Fitting a minibinder to a cAMP-binding domain

The surface this binder covers is made mostly of beta strands and neighbouring loops, with a short stretch of helix at one end. It offers exposed leucine, isoleucine and valine side chains, backbone groups free to form hydrogen bonds, and a negatively charged glutamate. It belongs to an Algoriphagus protein, the cAMP-binding domain of CRP or of a regulatory subunit of cAMP-dependent protein kinases.

Target sequence: MEQDYTSLMIRDYDQLVKLPKEAYDLVIPNLILVNLKRGTVIKSQGQVDRVSRYLCEGFIGTYRFQDSEQKLFTIYKKTDTVFDETSFRSGLPSETVLKSISDVVFLEYSVDSESKLLQEHPSFTILAHKVAHRITERNSKVHSIAKLGLEKGYEILMKEFPGLEAHITNLDIGSFFGVSTRTAERWKHNLKGKGHD

Starting minibinder, 91 residues: DDADDAALIDRALDQLRANGADASVDDGGRLTIVQNGERLEVDARDVAAEIRRYLRDRFGITDPDAALEFLRENDFAPSLLRLIRRAVARQ

Computed backbone of the complex, before any changes:
């Protein structure tokens, strides 16, 4: 079971950079598999985010407080790297919350393990570069979907995040697209072919 | 605090057993886990400390009742084995 998720990550990363299979023997002992139910706070506001997370199953959201309300800022899916990158790199407290939108499975890798790996085995620097590029492209794409707004962005979001619709709340849809919860609720009710909740 | 650690260990053992491990703790606090041909022996107090540190550092959980609730609500068995291995390695 744990081996299946590690193999998933390795196969995905092999598409970015082909490394000898034994190279990952340096990584695997420092991975932690985490399996959480929907609605779990993964990282609180004010914590330093000392791990990156390879998302194997499910969806995670980044939330930011605005006027005493938690607002969904971005959404992660399978194969995404999930962390507050600024906090992870700087060691300063994060201003965001990570929370599971669905049941999730992810592989944690600490900042200390990453630093040691790259220092001792610089061949992993090419993989790290490719993953950083993927992170930048993912962030830009999700931001673009949010900026389209509910009417243009909803179907695109659900196509890009297969299965998300069954788990995400109307509150979170509203905050992601910048509309009220009631507007998001009304929009979902008006869509033909949508399953009943 | 010792009662909190005992409850945490009992919850962890339940999860390990549900995931197919043969797991027990003896009267002296020695935790034994057998799974997939691997045998681990470690002081239960060291395991409890690893779990508490992990929950605090990764999830911000410091309240003992919240820690028990977290383990009750989430399948943590794969992470528990890694934490136990860390505790064994530190012996």
């Amino acid at each position: 079971m744990e081996q299946d998720y590690t193999s998933l990550m390795i196969r995905d990363y092999d598409q970015l950079v082909k490394l000898p299979k034994e190279a990952y023997d340096l990584v695997i002992p420092n991975l932690i598999l985490v399996n959480l139910k929907r609605g779990t706070v993964i990282k609180s506001q004010g914590q330093v985010d000392r791990v990156s997370r390879y998302l194997c199953e499910g969806f995670i959201g980044t939330y930011r407080f605005q006027d005493s309300e938690q607002k969904l800022f971005t959404i992660y899916k399978k194969t995404d790297t999930v962390f507050d990158e600024t906090s992870f790199r700087s060691g300063l407290p994060s201003e965001t919350v990570l929370k599971s939108i669905s049941d999730v499975v992810f592989l944690e890798y600490s900042v200390d393990s990453e630093s040691k790996l790259l220092q001792e085995h610089p061949s992993f620097t090419i993989l790290a570069h490719k993953v950083a590029h993927r992170i930048t492209e993912r962030n830009s794409k999700v931001h673009s979907i949010a900026k389209l707004g509910l009417e243009k962005g909803y179907e695109i979001l659900m196509k890009e995040f297969p299965g998300l619709e069954a788990h995400i709340t109307n509150l979170d849809i509203g905050s992601f697209f910048g509309v009220s919860t009631r507007t998001a609720e009304r929009w979902k009710h008006n869509l033909k072919g949508k399953g009943h909740d | 605090d010792d009662a909190d650690d005992a409850a945490l260990i009992d919850r962890a053992l339940d999860q390990l057993r549900a995931n197919g491990a043969d797991a027990s703790v003896d009267d002296g606090g020695r935790l034994t886990i057998v799974q997939n041909g691997e045998r681990l022996e470690v002081d239960a107090r060291d395991v409890a400390a690893e779990i508490r540190r992990y929950l605090r550092d990764r999830f911000g959980i410091t309240d003992p009742d919240a820690a028990l609730e977290f383990l009750r609500e989430n399948d943590f068995a794969p992470s528990l084995l890694r934490l136990i291995r860390r505790a064994v390695a530190r012996q």

Every structure and verdict on binding here is computed, not measured.

In the starting model, the binder's second helix sets Tyr54 and Arg58 against target Glu108, and Phe59 against target Leu36 and Ile42. Its third helix brings Phe70 and Asn74 to that same leucine, while its fourth lies along target Leu31 to Leu33. Each trial makes substitutions in the best binder so far, called the baseline.

Trial 1 puts leucine in place of Phe59 and glutamine in place of Arg86, and is predicted to impair binding greatly. The phenylalanine ring rests on target Leu36 and Ile42, and the arginine, in the fourth helix, lies against target Ile32. Both replacements are smaller and may cover these hydrophobic residues less well. The variant has no reliable docked position, so its new contacts are unknown.

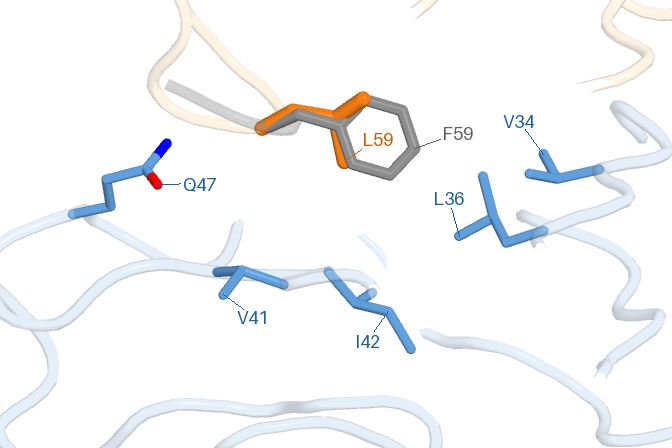
Leucine in place of Phe59, with the old side chain gray, the new one orange and target residues, including Leu36 and Ile42, blue. Here and below, any dashes link polar atoms that lie close in one sampled model; only those that persist from model to model count as bonds in the text.

Trial 2 combines lysine in place of Arg58 with leucine in place of Phe59. By the model, it is far less likely to bind. Binder Arg58 lies on target Val51 and forms a salt bridge with target Glu108. Lysine keeps the charge but lacks arginine's flat, branched hydrogen-bonding tip, so shape may matter at both positions. No convincing complex emerges to confirm this.

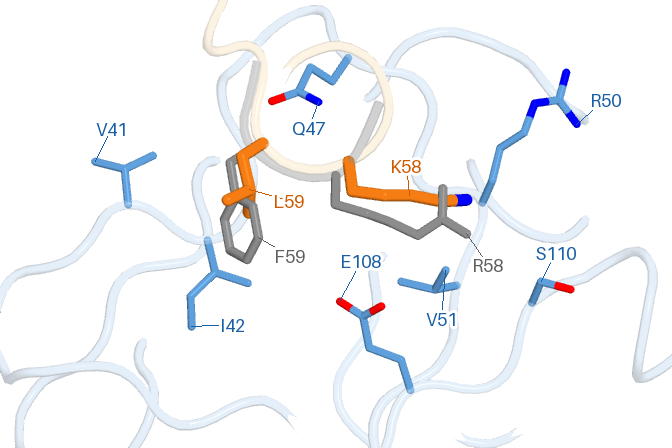
Lysine at 58 and leucine at 59, overlaid on the baseline pose near target Ile42, Val51 and Glu108.

With isoleucine in place of Phe59 and tyrosine in place of Gly60, trial 3 is predicted to impair binding severely. The glycine, in the loop after the second helix, only brushes target Gln47. Isoleucine may fit the ring's patch poorly, or tyrosine may restrict a loop that glycine lets bend. The docking is too uncertain to tell.

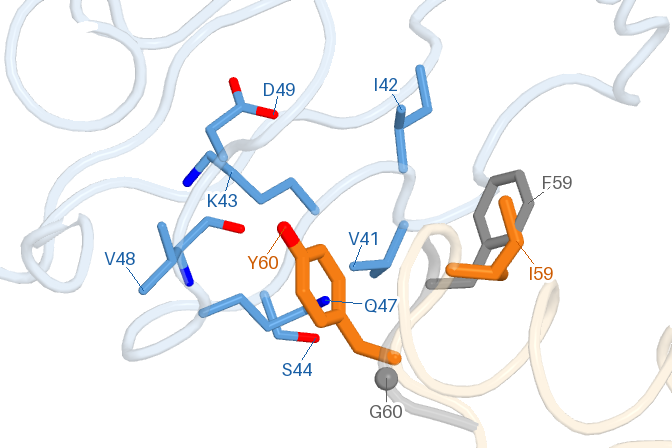
Isoleucine at 59 and tyrosine at 60, overlaid on the baseline pose beside target Ile42, Ser44 and Gln47.

Trial 4 uses asparagine in place of Arg58 and aspartate in place of Gly60, and the model finds binding much less likely. Asparagine is short and neutral, so it cannot keep the salt bridge to target Glu108, and aspartate adds negative charge to this part of the binder. Either could explain why the variant finds no clear placement.

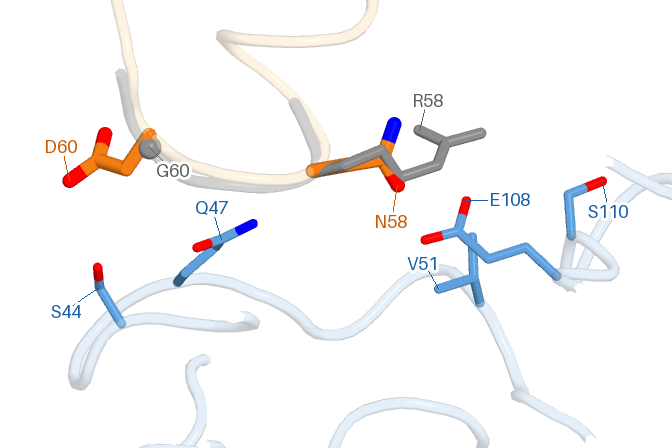
Asparagine at 58 and aspartate at 60, with target Gln47, Val51 and Glu108.

In trial 5, arginine in place of Asn74 and glutamate in place of Arg82 are predicted to impair binding sharply. Binder Asn74 hydrogen bonds to the backbone of target Lys37. Binder Arg82, in the fourth helix, pairs with target Glu2, bonds to the backbone of target Leu31 and lies against target Ile32. Glutamate would repel Glu2 and cannot donate that bond, while arginine may be too long at 74, though the model offers no dependable new contacts.

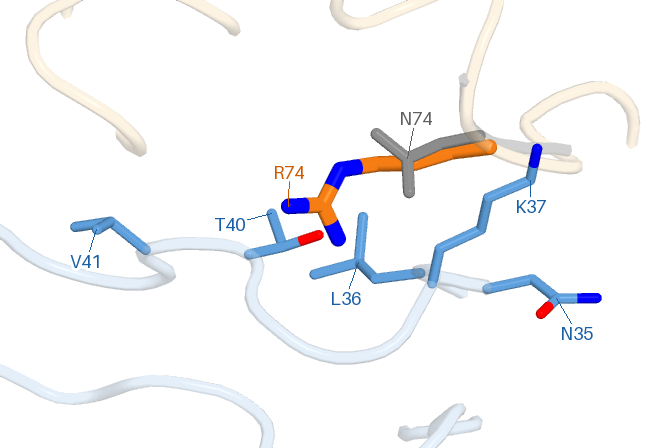
Arginine in place of Asn74, overlaid on the baseline pose near target Leu36 and Lys37.

Trial 6 has serine in place of Asp57 and leucine in place of Arg58, and is far less likely to bind, by the model. Binder Asp57 bonds to target Gln47 through its own backbone, which serine could in principle also do. Leucine could touch target Val51 but cannot pair with target Glu108. That makes position 58 the likelier cause, although the complex is not confidently predicted.

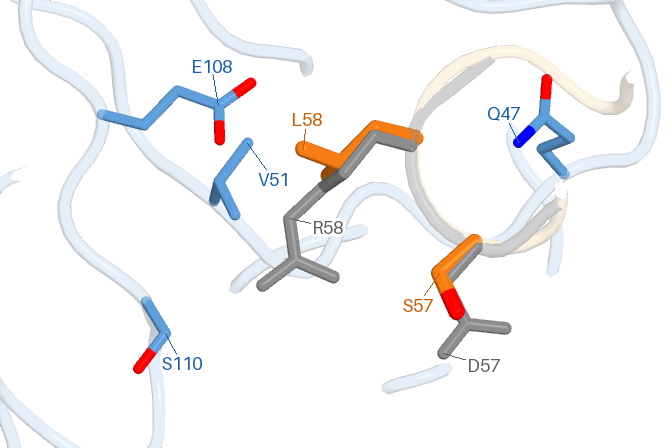
Serine at 57 and leucine at 58, overlaid on the baseline pose with target Gln47, Val51 and Glu108.

Trial 7 puts arginine in place of Asp75 and proline in place of Phe76, which is predicted to impair binding. The aspartate sits in a loop against target Asn35, and the phenylalanine opens the fourth helix, grazing target Val34. Reversing a charge and stiffening the backbone may disturb this junction, and the variant's position on the target is uncertain.

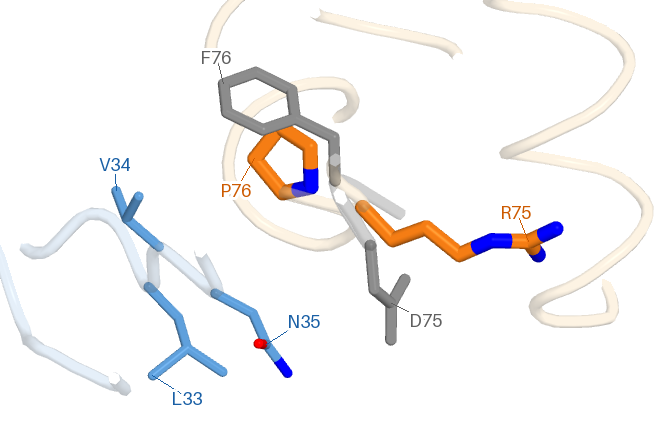
Arginine at 75 and proline at 76, beside target Leu33, Val34 and Asn35.

Tryptophan in place of Phe76 and glutamine in place of Arg86 make trial 8 less likely to bind, by the model. A bigger ring may have little to gain where phenylalanine hardly reaches target Val34, and glutamine may lose arginine's contact with target Ile32. Without a trustworthy bound structure, both remain guesses.

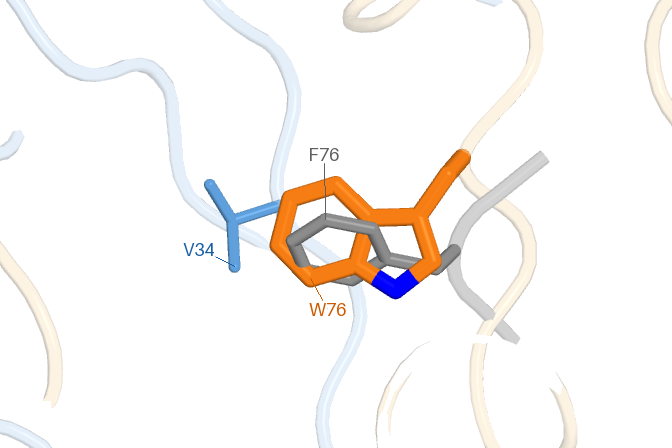
Tryptophan in place of Phe76, next to target Val34.

Trial 9 pairs tyrosine in place of Arg56 with lysine in place of Arg58, and is predicted to impair binding greatly. The model cannot settle on a complex. Binder Arg56, in the second helix, only skims target Gln47, so suspicion again falls on lysine as a partner for target Glu108. Arg56 could, however, matter to the binder's own fold.

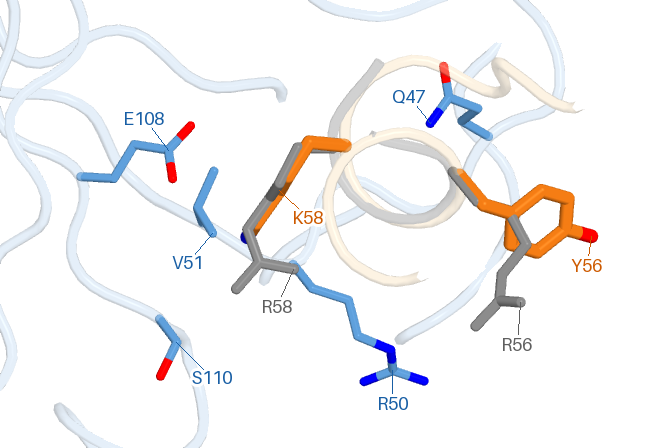
Tyrosine at 56 and lysine at 58, overlaid on the baseline pose near target Gln47, Val51 and Glu108.

Trial 10, still built on the starting design, has methionine in place of Phe76 and valine in place of Ala87. By the model, it is far more likely to bind, and it becomes the baseline. Position 76 trades a faint touch on target Val34 for faint touches on target Asn35 and Leu36. Position 87, also in the fourth helix, makes no lasting target contact either way, but binder Arg82 gains packing against target Pro29. Flexible methionine or bulkier valine may help the helix settle, though these small shifts do not explain so large a gain.

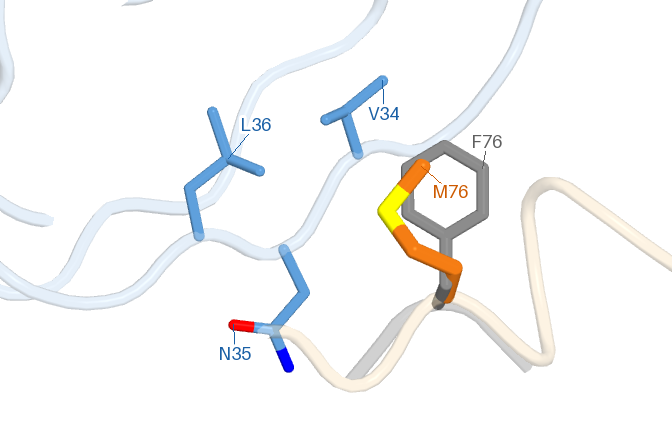
Methionine in place of Phe76, with target Val34, Asn35 and Leu36.

Trial 11 brings glutamine in place of Phe59, aspartate in place of Gly60, methionine in place of Asp75 and glutamine in place of Arg82. Together they are predicted to impair binding severely. They remove the ring from target Leu36 and Ile42 and the positive charge facing target Glu2, while the two loop positions have only slight contacts to lose. A polar amide seems ill suited to the ring's greasy patch, but four substitutions and an unreliable docking leave the cause open.

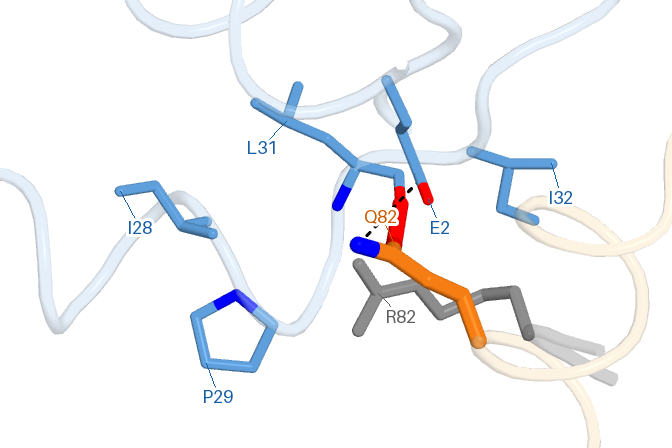
Glutamine in place of Arg82, among target Glu2, Pro29, Leu31 and Ile32.

With lysine in place of Asn74 and tyrosine in place of Asp75, trial 12 is much less likely to bind, by the model. The asparagine's compact amide both rests on target Leu36 and reaches the backbone of target Lys37, whereas the aspartate now just grazes target Asn35. No firm placement results. As in trial 5, a long, positive side chain may fit badly at 74.

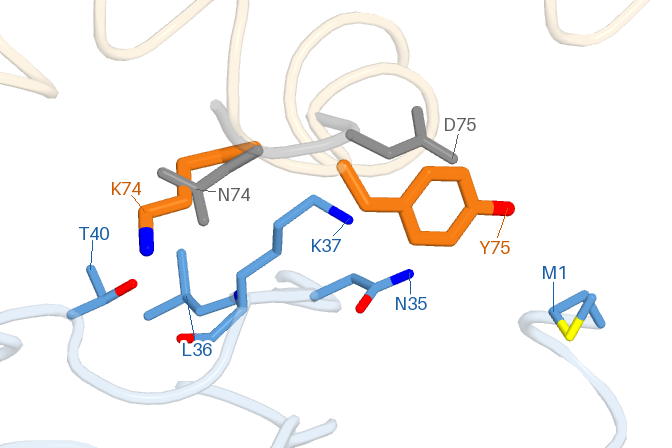
Lysine at 74 and tyrosine at 75, overlaid on the baseline pose beside target Asn35, Leu36 and Lys37.

Trial 13 sets leucine in place of Asp57 and methionine in place of Phe59, and the predicted loss in binding is large. The aspartate has only a light contact with target Gln47 in this baseline. Methionine is hydrophobic, but may not match a broad, rigid ring against target Leu36 and Ile42. The variant's own contacts cannot be read with confidence.

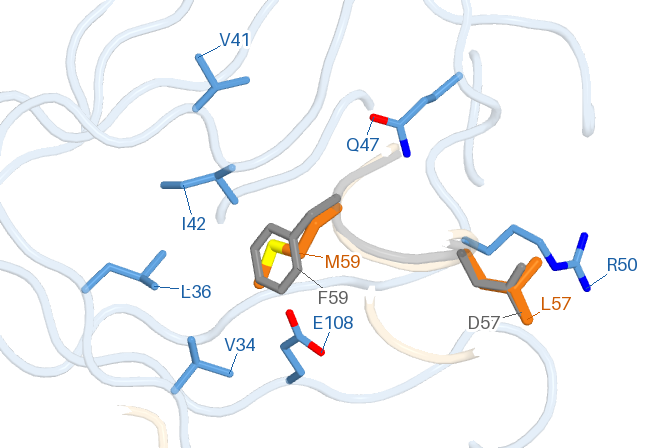
Leucine at 57 and methionine at 59, with target Leu36, Ile42 and Gln47.

In trial 14, aspartate in place of Pro78 and isoleucine in place of Leu80 are predicted to improve binding, and both enter the baseline. Each lies in the fourth helix. Aspartate rests on target Leu33 as proline does, and position 80 has no consistent target contact before or after. The contacts do not explain the gain, which may come from packing within the binder.

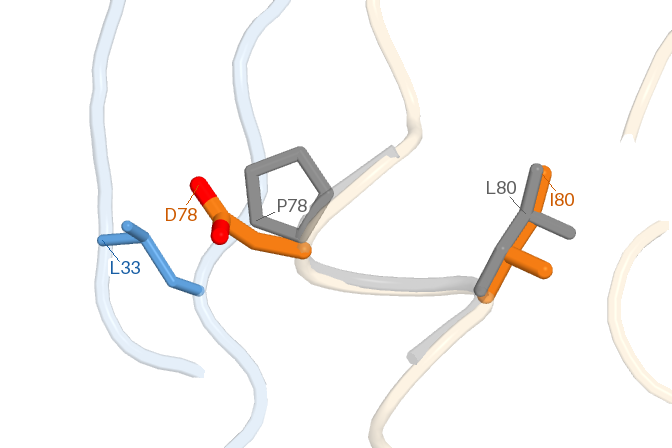
Aspartate at 78 and isoleucine at 80, with target Leu33.

Trial 15 puts glutamine in place of Gly60 and phenylalanine in place of Asp78. Predicted binding is about unchanged, so the baseline stays. Where glycine only brushes target Gln47, glutamine lies against it and hydrogen bonds to target Ser44. Phenylalanine keeps the contact with target Leu33 and adds target Met1 and Glu2. Extra contacts thus need not make a better design, perhaps because polar surfaces and chain ends give little reward for being covered.

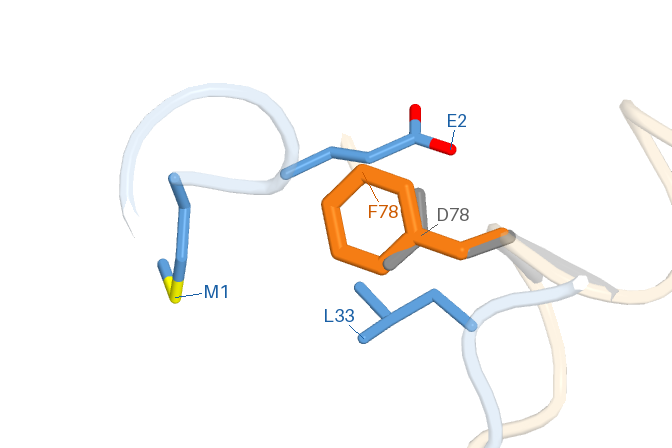
Phenylalanine in place of Asp78, near target Met1, Glu2 and Leu33.

Trial 16 has leucine in place of Gln15, aspartate in place of Asn19, proline in place of Asp78 and glutamine in place of Arg82. The model finds it more likely to bind, and all four are kept. Positions 15 and 19, in the first helix, make no steady contact with the target, and the restored proline still rests on target Leu33. Glutamine at 82 gives up packing on target Pro29 but keeps the hydrogen bonds to the backbone of target Pro29 and Leu31, and the contact with target Ile32. The salt bridge to target Glu2 is already absent from the baseline, so a neutral donor seems sufficient. No single substitution can take the credit.

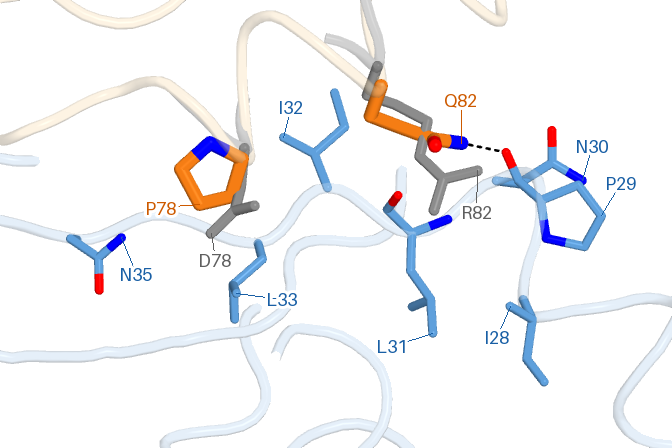
Glutamine at 82 and proline at 78, along target Pro29, Leu31, Ile32 and Leu33.

The design from trial 16 is the best overall: DDADDAALIDRALDLLRADGADASVDDGGRLTIVQNGERLEVDARDVAAEIRRYLRDRFGITDPDAALEFLRENDMAPSILQLIRRVVARQ

It differs from the start by Leu15, Asp19, Met76, Ile80, Gln82 and Val87. Its interface is confidently predicted, and by the model it is far more likely to bind than the starting design.

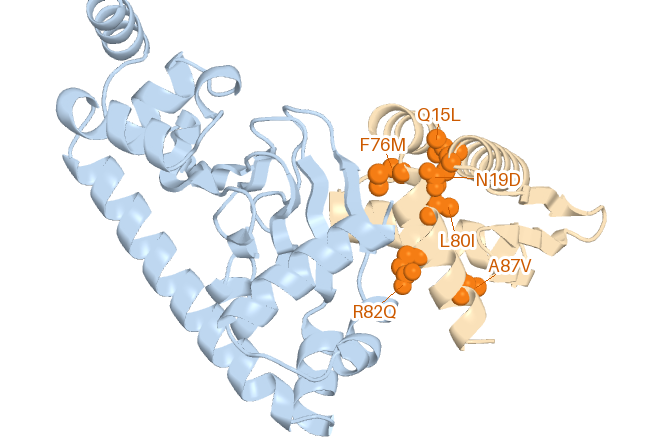
The whole final complex, with the target pale blue, the binder pale orange and side chains that differ from the start as orange spheres.

For this target, the predictions favor a binder with phenylalanine at 59, covering target Leu36 and Ile42, and arginine at 58, joining binder Tyr54 at target Glu108. They also favor a compact asparagine at 74, bonded to the backbone of target Lys37. Every variant that replaces 58, 59 or 74 fares far worse, although each also carries another substitution. Binder Phe70, against target Leu36 and Thr40, and binder Ser79, bonded to the backbone of target Leu33, complete the core but, like Tyr54, go untested.

Along the fourth helix, the predictions favor a hydrogen-bond donor at 82, either glutamine or arginine, and keeping arginine at 86, where it ends up covering target Ile32 and bonding to the backbone of target Asn30. Position 78 accepts varied side chains against target Leu33, and methionine at 76 with valine at 87 accompanies the largest gain. The substitutions to avoid, by the model, are non-aromatic residues at 59, lysine or neutral residues at 58, long positive side chains at 74 and, probably, an acid at 82.